# Side-chain edits in a minibinder against a Ruminobacter HPt domain

The target was a histidine-containing phosphotransfer (HPt) domain-containing protein from Ruminobacter: MLIDKKELMFFLGDLGPEVLPSLIDVYLSDSENTIQKITDAVASGDYVSLAREVHTLKGVGSTYGATRIRELAVELDGRFKKGEELSELKSEIMQLIEVIRATNVEMRQIQSDVLEGKPV

The starting design was a 90-residue minibinder: SRELIIALAQFFINVMRQLYGDFLRLAALESDPGLIADLRELWKSKIQYQENAARDVLRKNFPDEPGDVQAAIDRVEGVRQELARRIDAN

In silico complex, binder last:
Amino acid sequence: MLIDKKELMFFLGDLGPEVLPSLIDVYLSDSENTIQKITDAVASGDYVSLAREVHTLKGVGSTYGATRIRELAVELDGRFKKGEELSELKSEIMQLIEVIRATNVEMRQIQSDVLEGKPV
Amino acid sequence: SRELIIALAQFFINVMRQLYGDFLRLAALESDPGLIADLRELWKSKIQYQENAARDVLRKNFPDEPGDVQAAIDRVEGVRQELARRIDAN
Repeated sequence: MLIDKKELMFFLGDLGPEVLPSLIDVYLSDSENTIQKITDAVASGDYVSLAREVHTLKGVGSTYGATRIRELAVELDGRFKKGEELSELKSEIMQLIEVIRATNVEMRQIQSDVLEGKPV
Repeated sequence: SRELIIALAQFFINVMRQLYGDFLRLAALESDPGLIADLRELWKSKIQYQENAARDVLRKNFPDEPGDVQAAIDRVEGVRQELARRIDAN
């Protein structure tokens, strides 16, 4: 499971199931923008833009319970601060993109379950 | 309910505050004025996105409570404006 549902419900708190699908829509839209920005940064060798996007994923992961995204973002953020070259980081960045995509699949399933009245 | 509207607005405000913290950390690492200027514009667009999302979510989920929704939208906008001002000052 790429989404820790206990963390998700803790941070979303008492917002309730009626607003959760709308918040998941915000997450998914923001996630697609982030994937695009990371993809473009890798393709253009734009290390600065890449580090900026990865840095923000730590908070996003914490807000939505995306624990694997948070873990990868923390690790990569540390490696950016050490000045590691993009060529050394590319496989881990591609892994991050794939984990973001897989997390989106889980989040869409959670949204579907909530809309059908199923437990989260 | 009014409590849920307030909590939802606070959720988006907290996300904007996290984004501002990210800006401060990134800006502290950057000495190039041109890249700092780009960072300011990018982060202002990120917090603007959160205000827009808050407006859409509040209006969609609480169509029968326009007064409380508008008050919540105004609060989110006020925080975004203050954070944008702080971004420009750094």

The site was mostly helical. Leu4, Leu8, Phe11 and Phe12 of binder helix 1 covered a hydrophobic patch formed by target Leu12, Leu15, Val19 and Leu23. Farther along, that helix met target Arg52, His55 and Thr56, while binder helix 2 ran from target Arg52 past Asp30 and Val26 to Ser22. All structures and binding effects here were computed, and none was tested experimentally.

## p.Arg25Asp/p.Tyr49Gln

With p.Arg25Asp/p.Tyr49Gln, predicted affinity increased greatly over the start. In binder helix 1, Arg25 had rested against target His55, and the shorter, acidic Asp25 kept that contact while adding a hydrogen bond. In helix 2, Gln49 gave up the tyrosine's contacts with target Ser29 and Asp30, but binder Gln50 gained a hydrogen bond to Asp30. Either edit could have driven the gain, and both entered the running best.

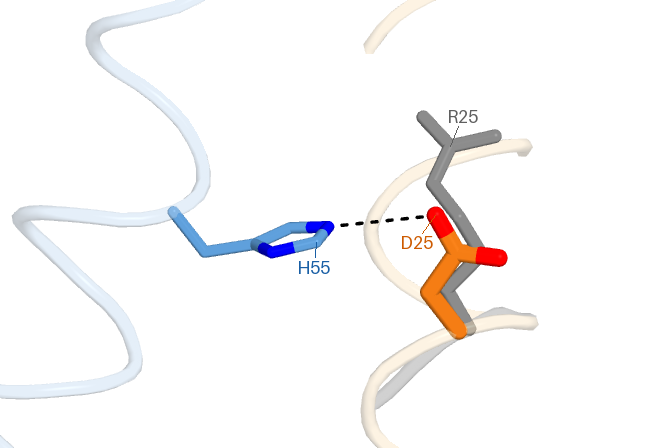
The edit p.Arg25Asp beside target His55, with the old side chain gray, the new one orange and the target residue blue. Each close-up shows one of several predicted models, with close polar atoms joined by dashes; only those that persist from model to model count as bonds in the text.

## p.Asp25Ser/p.Val57Asn

The variant p.Asp25Ser/p.Val57Asn was predicted to diminish binding sharply relative to the running best. It removed the carboxylate bonded to target His55 and put a polar amide where valine had met target Ser22. The binder could not be placed reliably, so the new contacts and each edit's share were unknown.

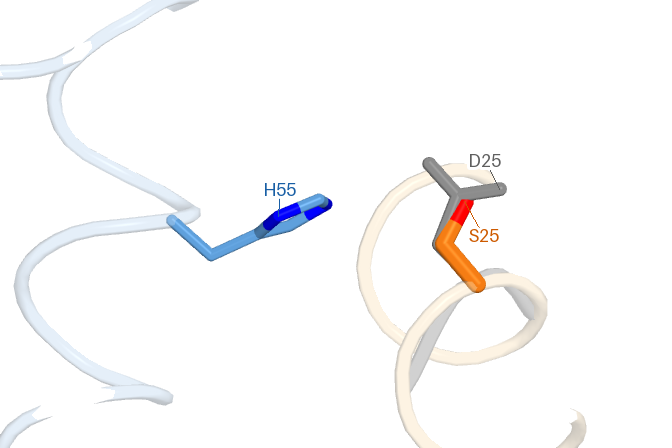
The edit p.Asp25Ser near target His55, with the variant laid onto the earlier design's pose.

## p.Ala7Lys

The single edit p.Ala7Lys was expected to enhance affinity, and it joined the running best. In binder helix 1, alanine had only grazed target Leu15, whereas lysine also brushed Asp14. A positive charge near that acidic residue may have helped, though no salt bridge appeared and such light contacts left the reason uncertain.

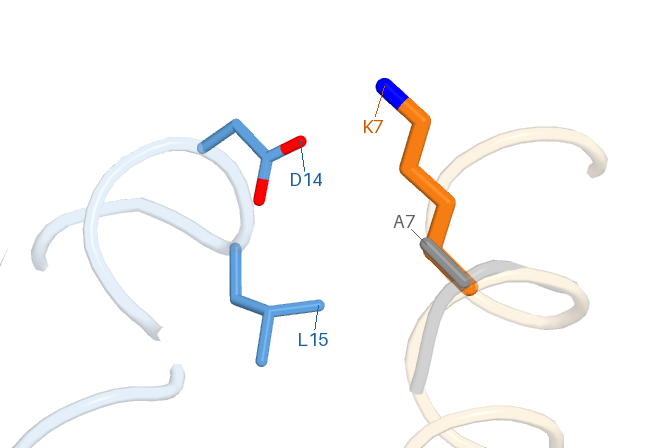
The edit p.Ala7Lys beside target Asp14 and Leu15.

## p.Lys7Arg/p.Ala53Gly

Predicted affinity decreased with p.Lys7Arg/p.Ala53Gly. Binder Arg7 formed a hydrogen bond to the backbone of target Asp14, and binder Lys60 gained a salt bridge with target Asp25. Glycine, however, lacked the methyl group that Ala53 had set against target Val26. Lost packing or a more flexible helix 2 may have outweighed the new polar contacts, although neither edit was tried alone.

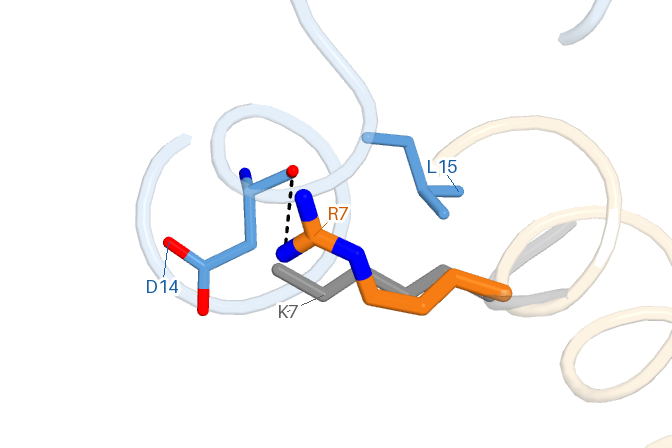
The edit p.Lys7Arg beside target Asp14 and Leu15.

## p.Leu26His

The edit p.Leu26His was predicted to be very harmful. Like the leucine in helix 1, histidine lay against target Arg52 and His55. Elsewhere, binder Phe12 lost target Val26, binder Asp22 lost target Thr56, and binder Leu35 lost its backbone hydrogen bond to Arg52. The flat, polar ring may have shifted how the binder sat.

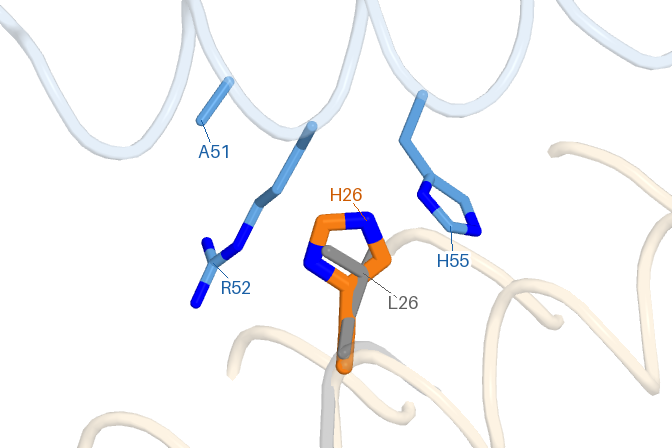
The edit p.Leu26His among target Ala51, Arg52 and His55.

## p.Lys60Gly/p.Asn61Gly

Together, p.Lys60Gly/p.Asn61Gly were expected to reduce affinity greatly. Binder Lys60 had only skimmed target Ser22 and Asp25, but Asn61 had leaned on target Val19 and hydrogen-bonded to Ser22. No dependable bound arrangement emerged. Adjacent glycines removed those side chains and may also have frayed the end of helix 2.

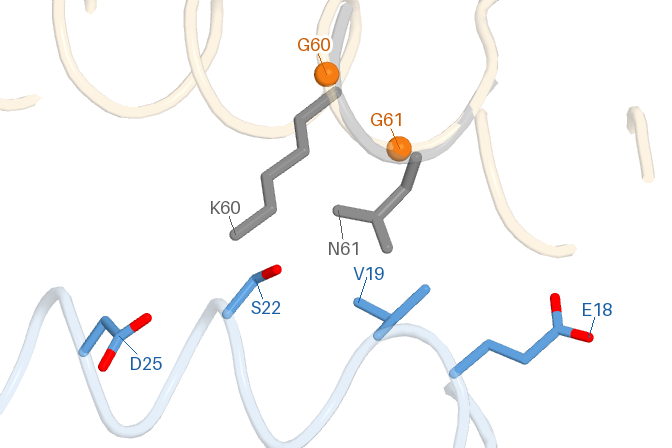
The edits p.Lys60Gly/p.Asn61Gly, laid onto the earlier pose, near target Glu18, Val19, Ser22 and Asp25.

## p.Leu26Asp

A large decrease in predicted affinity followed p.Leu26Asp. An acid might have seemed suited to target Arg52, but aspartate hardly reached it or His55. Although binder Leu42 picked up contact with Arg52, binder Asp25 lost its hydrogen bond to His55, and binder Phe12 and Asp22 parted from target Val26 and Thr56, respectively. Together with the histidine result, this suggested a need for leucine's nonpolar shape.

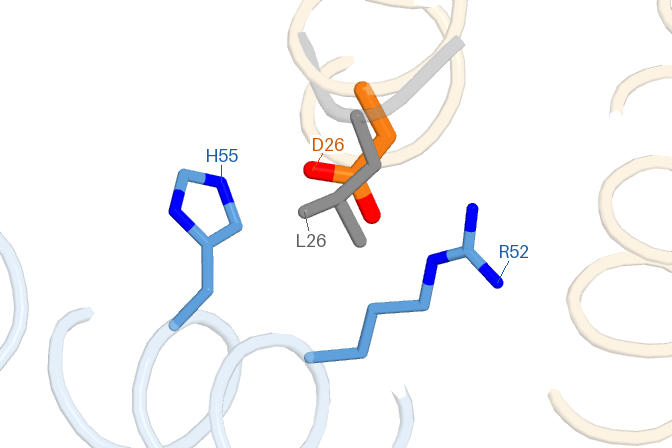
The edit p.Leu26Asp beside target Arg52 and His55.

## p.Ile36Leu

The edit p.Ile36Leu was predicted to be harmless, but offered no gain and was not kept. Neither isomer made lasting contact with the target from this helix 2 position, and the swap preserved size and hydrophobicity.

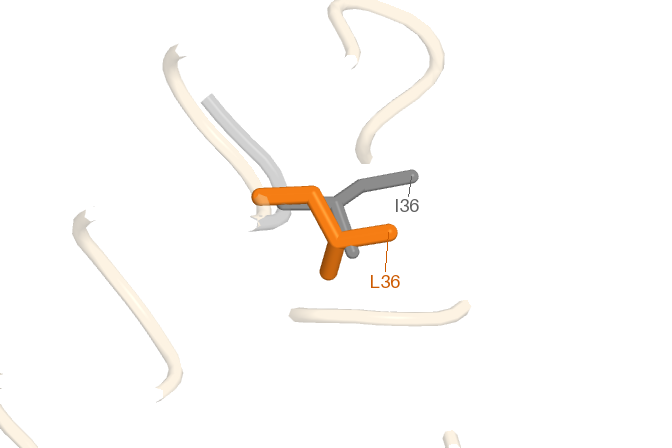
The edit p.Ile36Leu, with no target residue close enough to draw.

## p.Lys7Asn/p.Asp22Asn

The pair p.Lys7Asn/p.Asp22Asn was predicted to diminish binding severely. Binder Asn7 still brushed target Asp14 and Leu15, while Asn22 stayed against target His55 but left Thr56. The hydrogen bonds from binder Asp25 to His55 and from binder Gln50 to target Asp30 also disappeared. Each edit removed a charge from helix 1, and either may have unsettled these polar contacts.

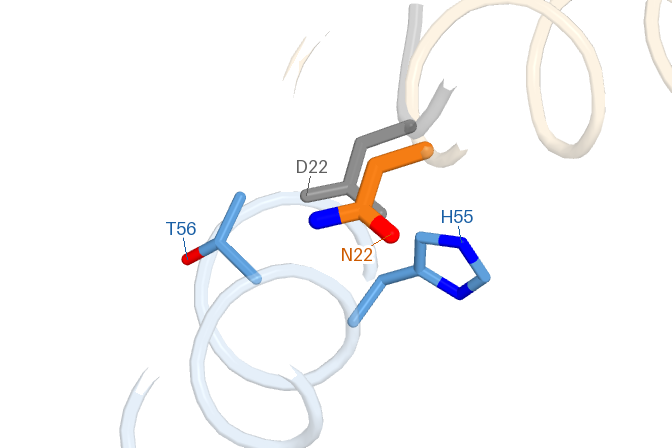
The edit p.Asp22Asn beside target His55 and Thr56.

## p.Leu8Phe/p.Asp25Gly

Predicted affinity decreased steeply with p.Leu8Phe/p.Asp25Gly. Binder Leu8 had nestled among target Leu15, Val19 and Leu23, where an aromatic ring may have been too bulky. Glycine removed the side chain bonded to target His55 and could have loosened helix 1. The modeled complex was too uncertain to confirm either explanation.

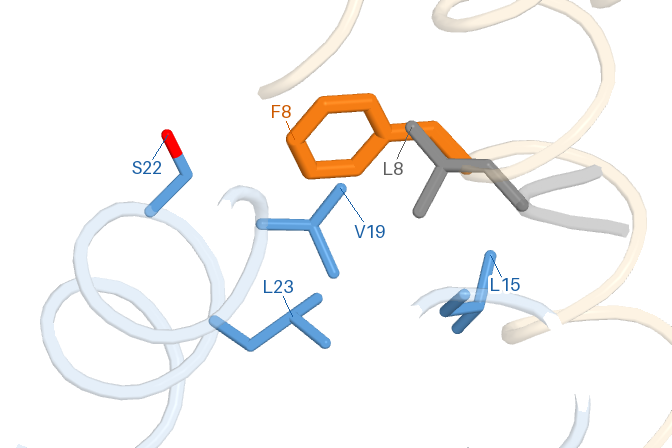
The edit p.Leu8Phe among target Leu15, Val19, Ser22 and Leu23.

## p.Lys7Asn/p.Gln18Asn

The variant p.Lys7Asn/p.Gln18Asn was expected to reduce affinity. In binder helix 1, Gln18 had hydrogen-bonded to target Thr63, whereas asparagine, one methylene shorter, merely grazed it. Binder Asn7 stayed lightly against target Leu15 but no longer reached Asp14. Lost reach at either position could have contributed.

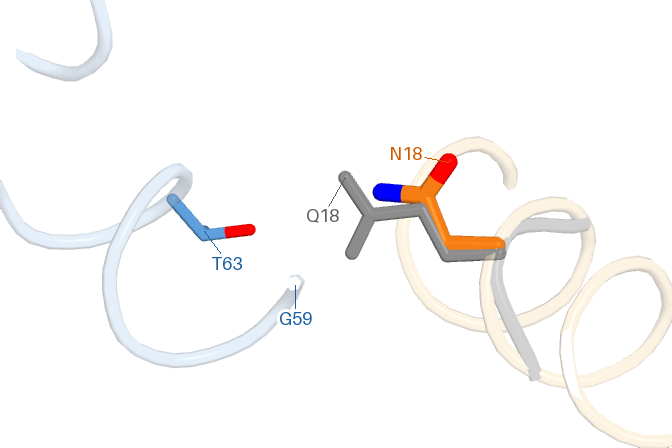
The edit p.Gln18Asn near target Gly59 and Thr63.

## p.Leu29Ala

Predicted affinity was essentially unchanged by p.Leu29Ala. Binder Leu29 had lain against target Lys81, and the small alanine did not maintain that contact, which therefore seemed to contribute little. The running best kept leucine.

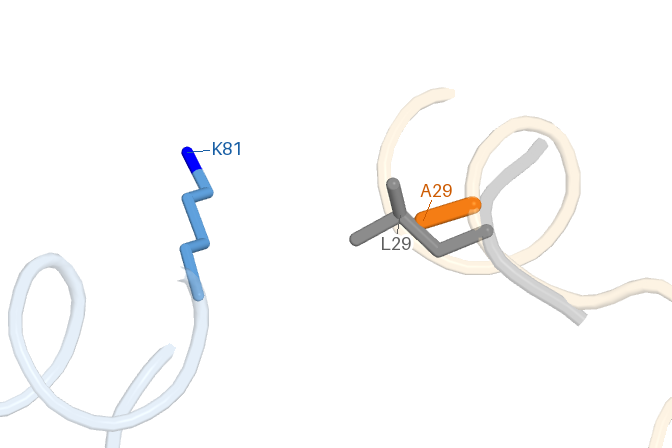
The edit p.Leu29Ala beside target Lys81.

## p.Lys7Ser/p.Leu39Arg

The combination p.Lys7Ser/p.Leu39Arg was predicted to be harmless, though it was not carried forward. Binder Ser7 kept only a faint touch on target Leu15. In helix 2, Arg39 put a like charge near target Arg52, where leucine had packed. Binder Glu30 formed a salt bridge with Arg52, and binder Leu35 traded its backbone hydrogen bond to that arginine for contact with target Val48. This rearrangement may have offset the repulsion and any cost of losing Lys7.

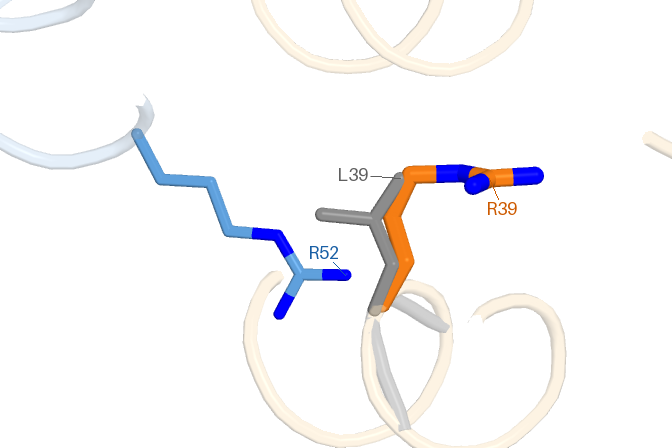
The edit p.Leu39Arg beside target Arg52.

## p.Val15Leu

With p.Val15Leu, predicted affinity stayed about level, and the running best retained valine. From binder helix 1, Val15 had skimmed target Thr63. The longer leucine also reached Tyr64 but settled firmly against neither, so its extra bulk apparently added little.

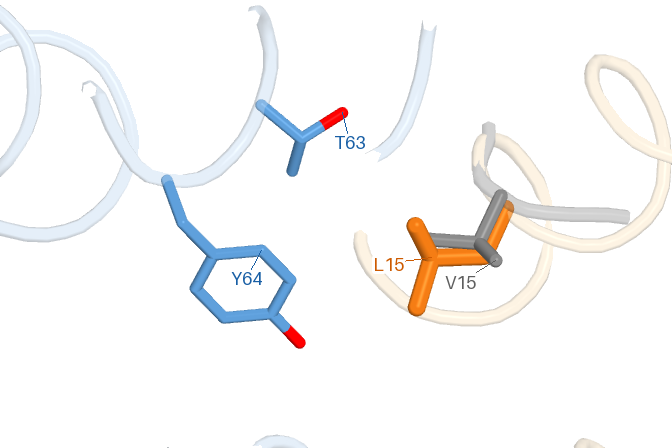
The edit p.Val15Leu near target Thr63 and Tyr64.

## p.Val57Phe

The edit p.Val57Phe was predicted to be highly harmful. The compact valine in binder helix 2 had fitted against target Ser22, and the variant had no trustworthy placement on the target. The ring may have been too large for the space. The earlier asparagine variant was also compatible with a preference for valine, though it had carried another edit.

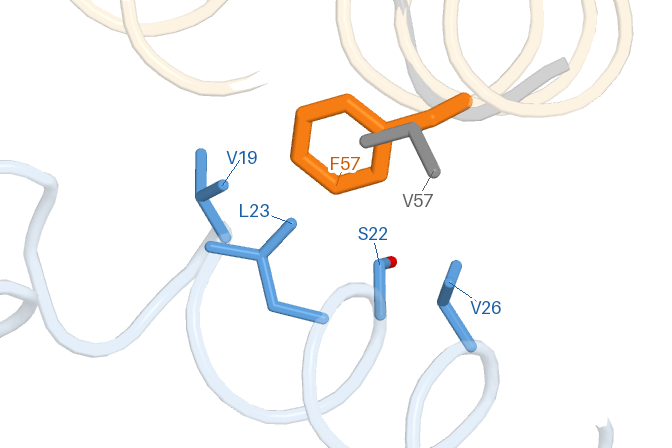
The edit p.Val57Phe, laid onto the earlier pose, near target Val19, Ser22, Leu23 and Val26.

## p.Phe12Val/p.Asp25Ser

The variant p.Phe12Val/p.Asp25Ser was expected to reduce affinity by a wide margin. Binder Phe12 had spanned target Leu23 and Val26, and valine held neither. Binder Ser25 only grazed target His55, without the aspartate's hydrogen bond. Both smaller side chains seemed to fall short of their partners, but their costs could not be separated.

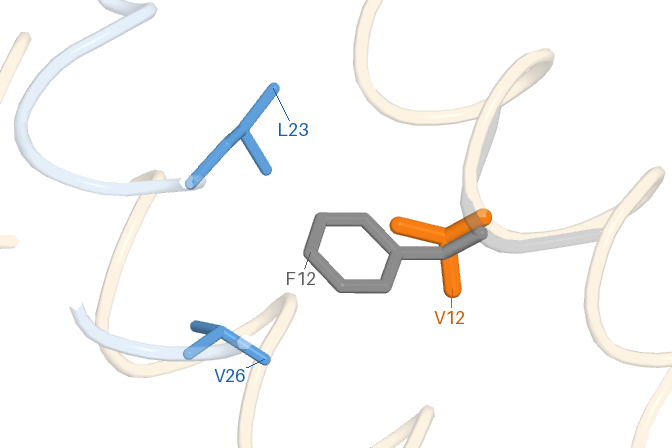
The edit p.Phe12Val beside target Leu23 and Val26.

## The design with p.Ala7Lys/p.Arg25Asp/p.Tyr49Gln

The overall best carried p.Ala7Lys/p.Arg25Asp/p.Tyr49Gln, which together were predicted to boost binding greatly over the start, with a confidently modeled interface. Its sequence was: SRELIIKLAQFFINVMRQLYGDFLDLAALESDPGLIADLRELWKSKIQQQENAARDVLRKNFPDEPGDVQAAIDRVEGVRQELARRIDAN

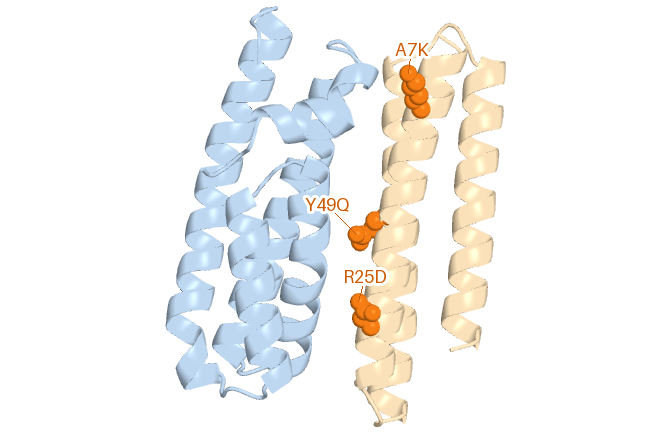
The final complex, with the target pale blue, the binder pale orange and the side chains that differed from the start as orange spheres.

## What the target wanted from a binder

The predictions favored hydrophobic cover of the patch around target Leu15, Val19, Leu23 and Val26, supplied by binder Leu4, Leu8, Phe11, Phe12 and Phe62. Alongside them, helix 2 offered compact Ala53 and Val57, with Asn61 hydrogen-bonded to target Ser22.

Around target Arg52, His55 and Thr56, the favored binder combined nonpolar Leu26 with short, acidic Asp22 and Asp25. Binder Gln18 and Gln50 provided amides long enough to reach target Thr63 and Asp30, and lysine was preferred to alanine at binder position 7. Binder Trp43 against target Arg52 and Thr56, and Lys46 paired with target Glu53, were never varied, while binder positions 15, 29, 36 and 39 tolerated the replacements tried.

The clearest things to avoid were histidine or aspartate at binder position 26 and phenylalanine at 57. On the less direct evidence of paired edits, the predictions also disfavored glycine in the contacting helices, loss of the carboxylate at 22 or 25, and shorter side chains at 12 or 18.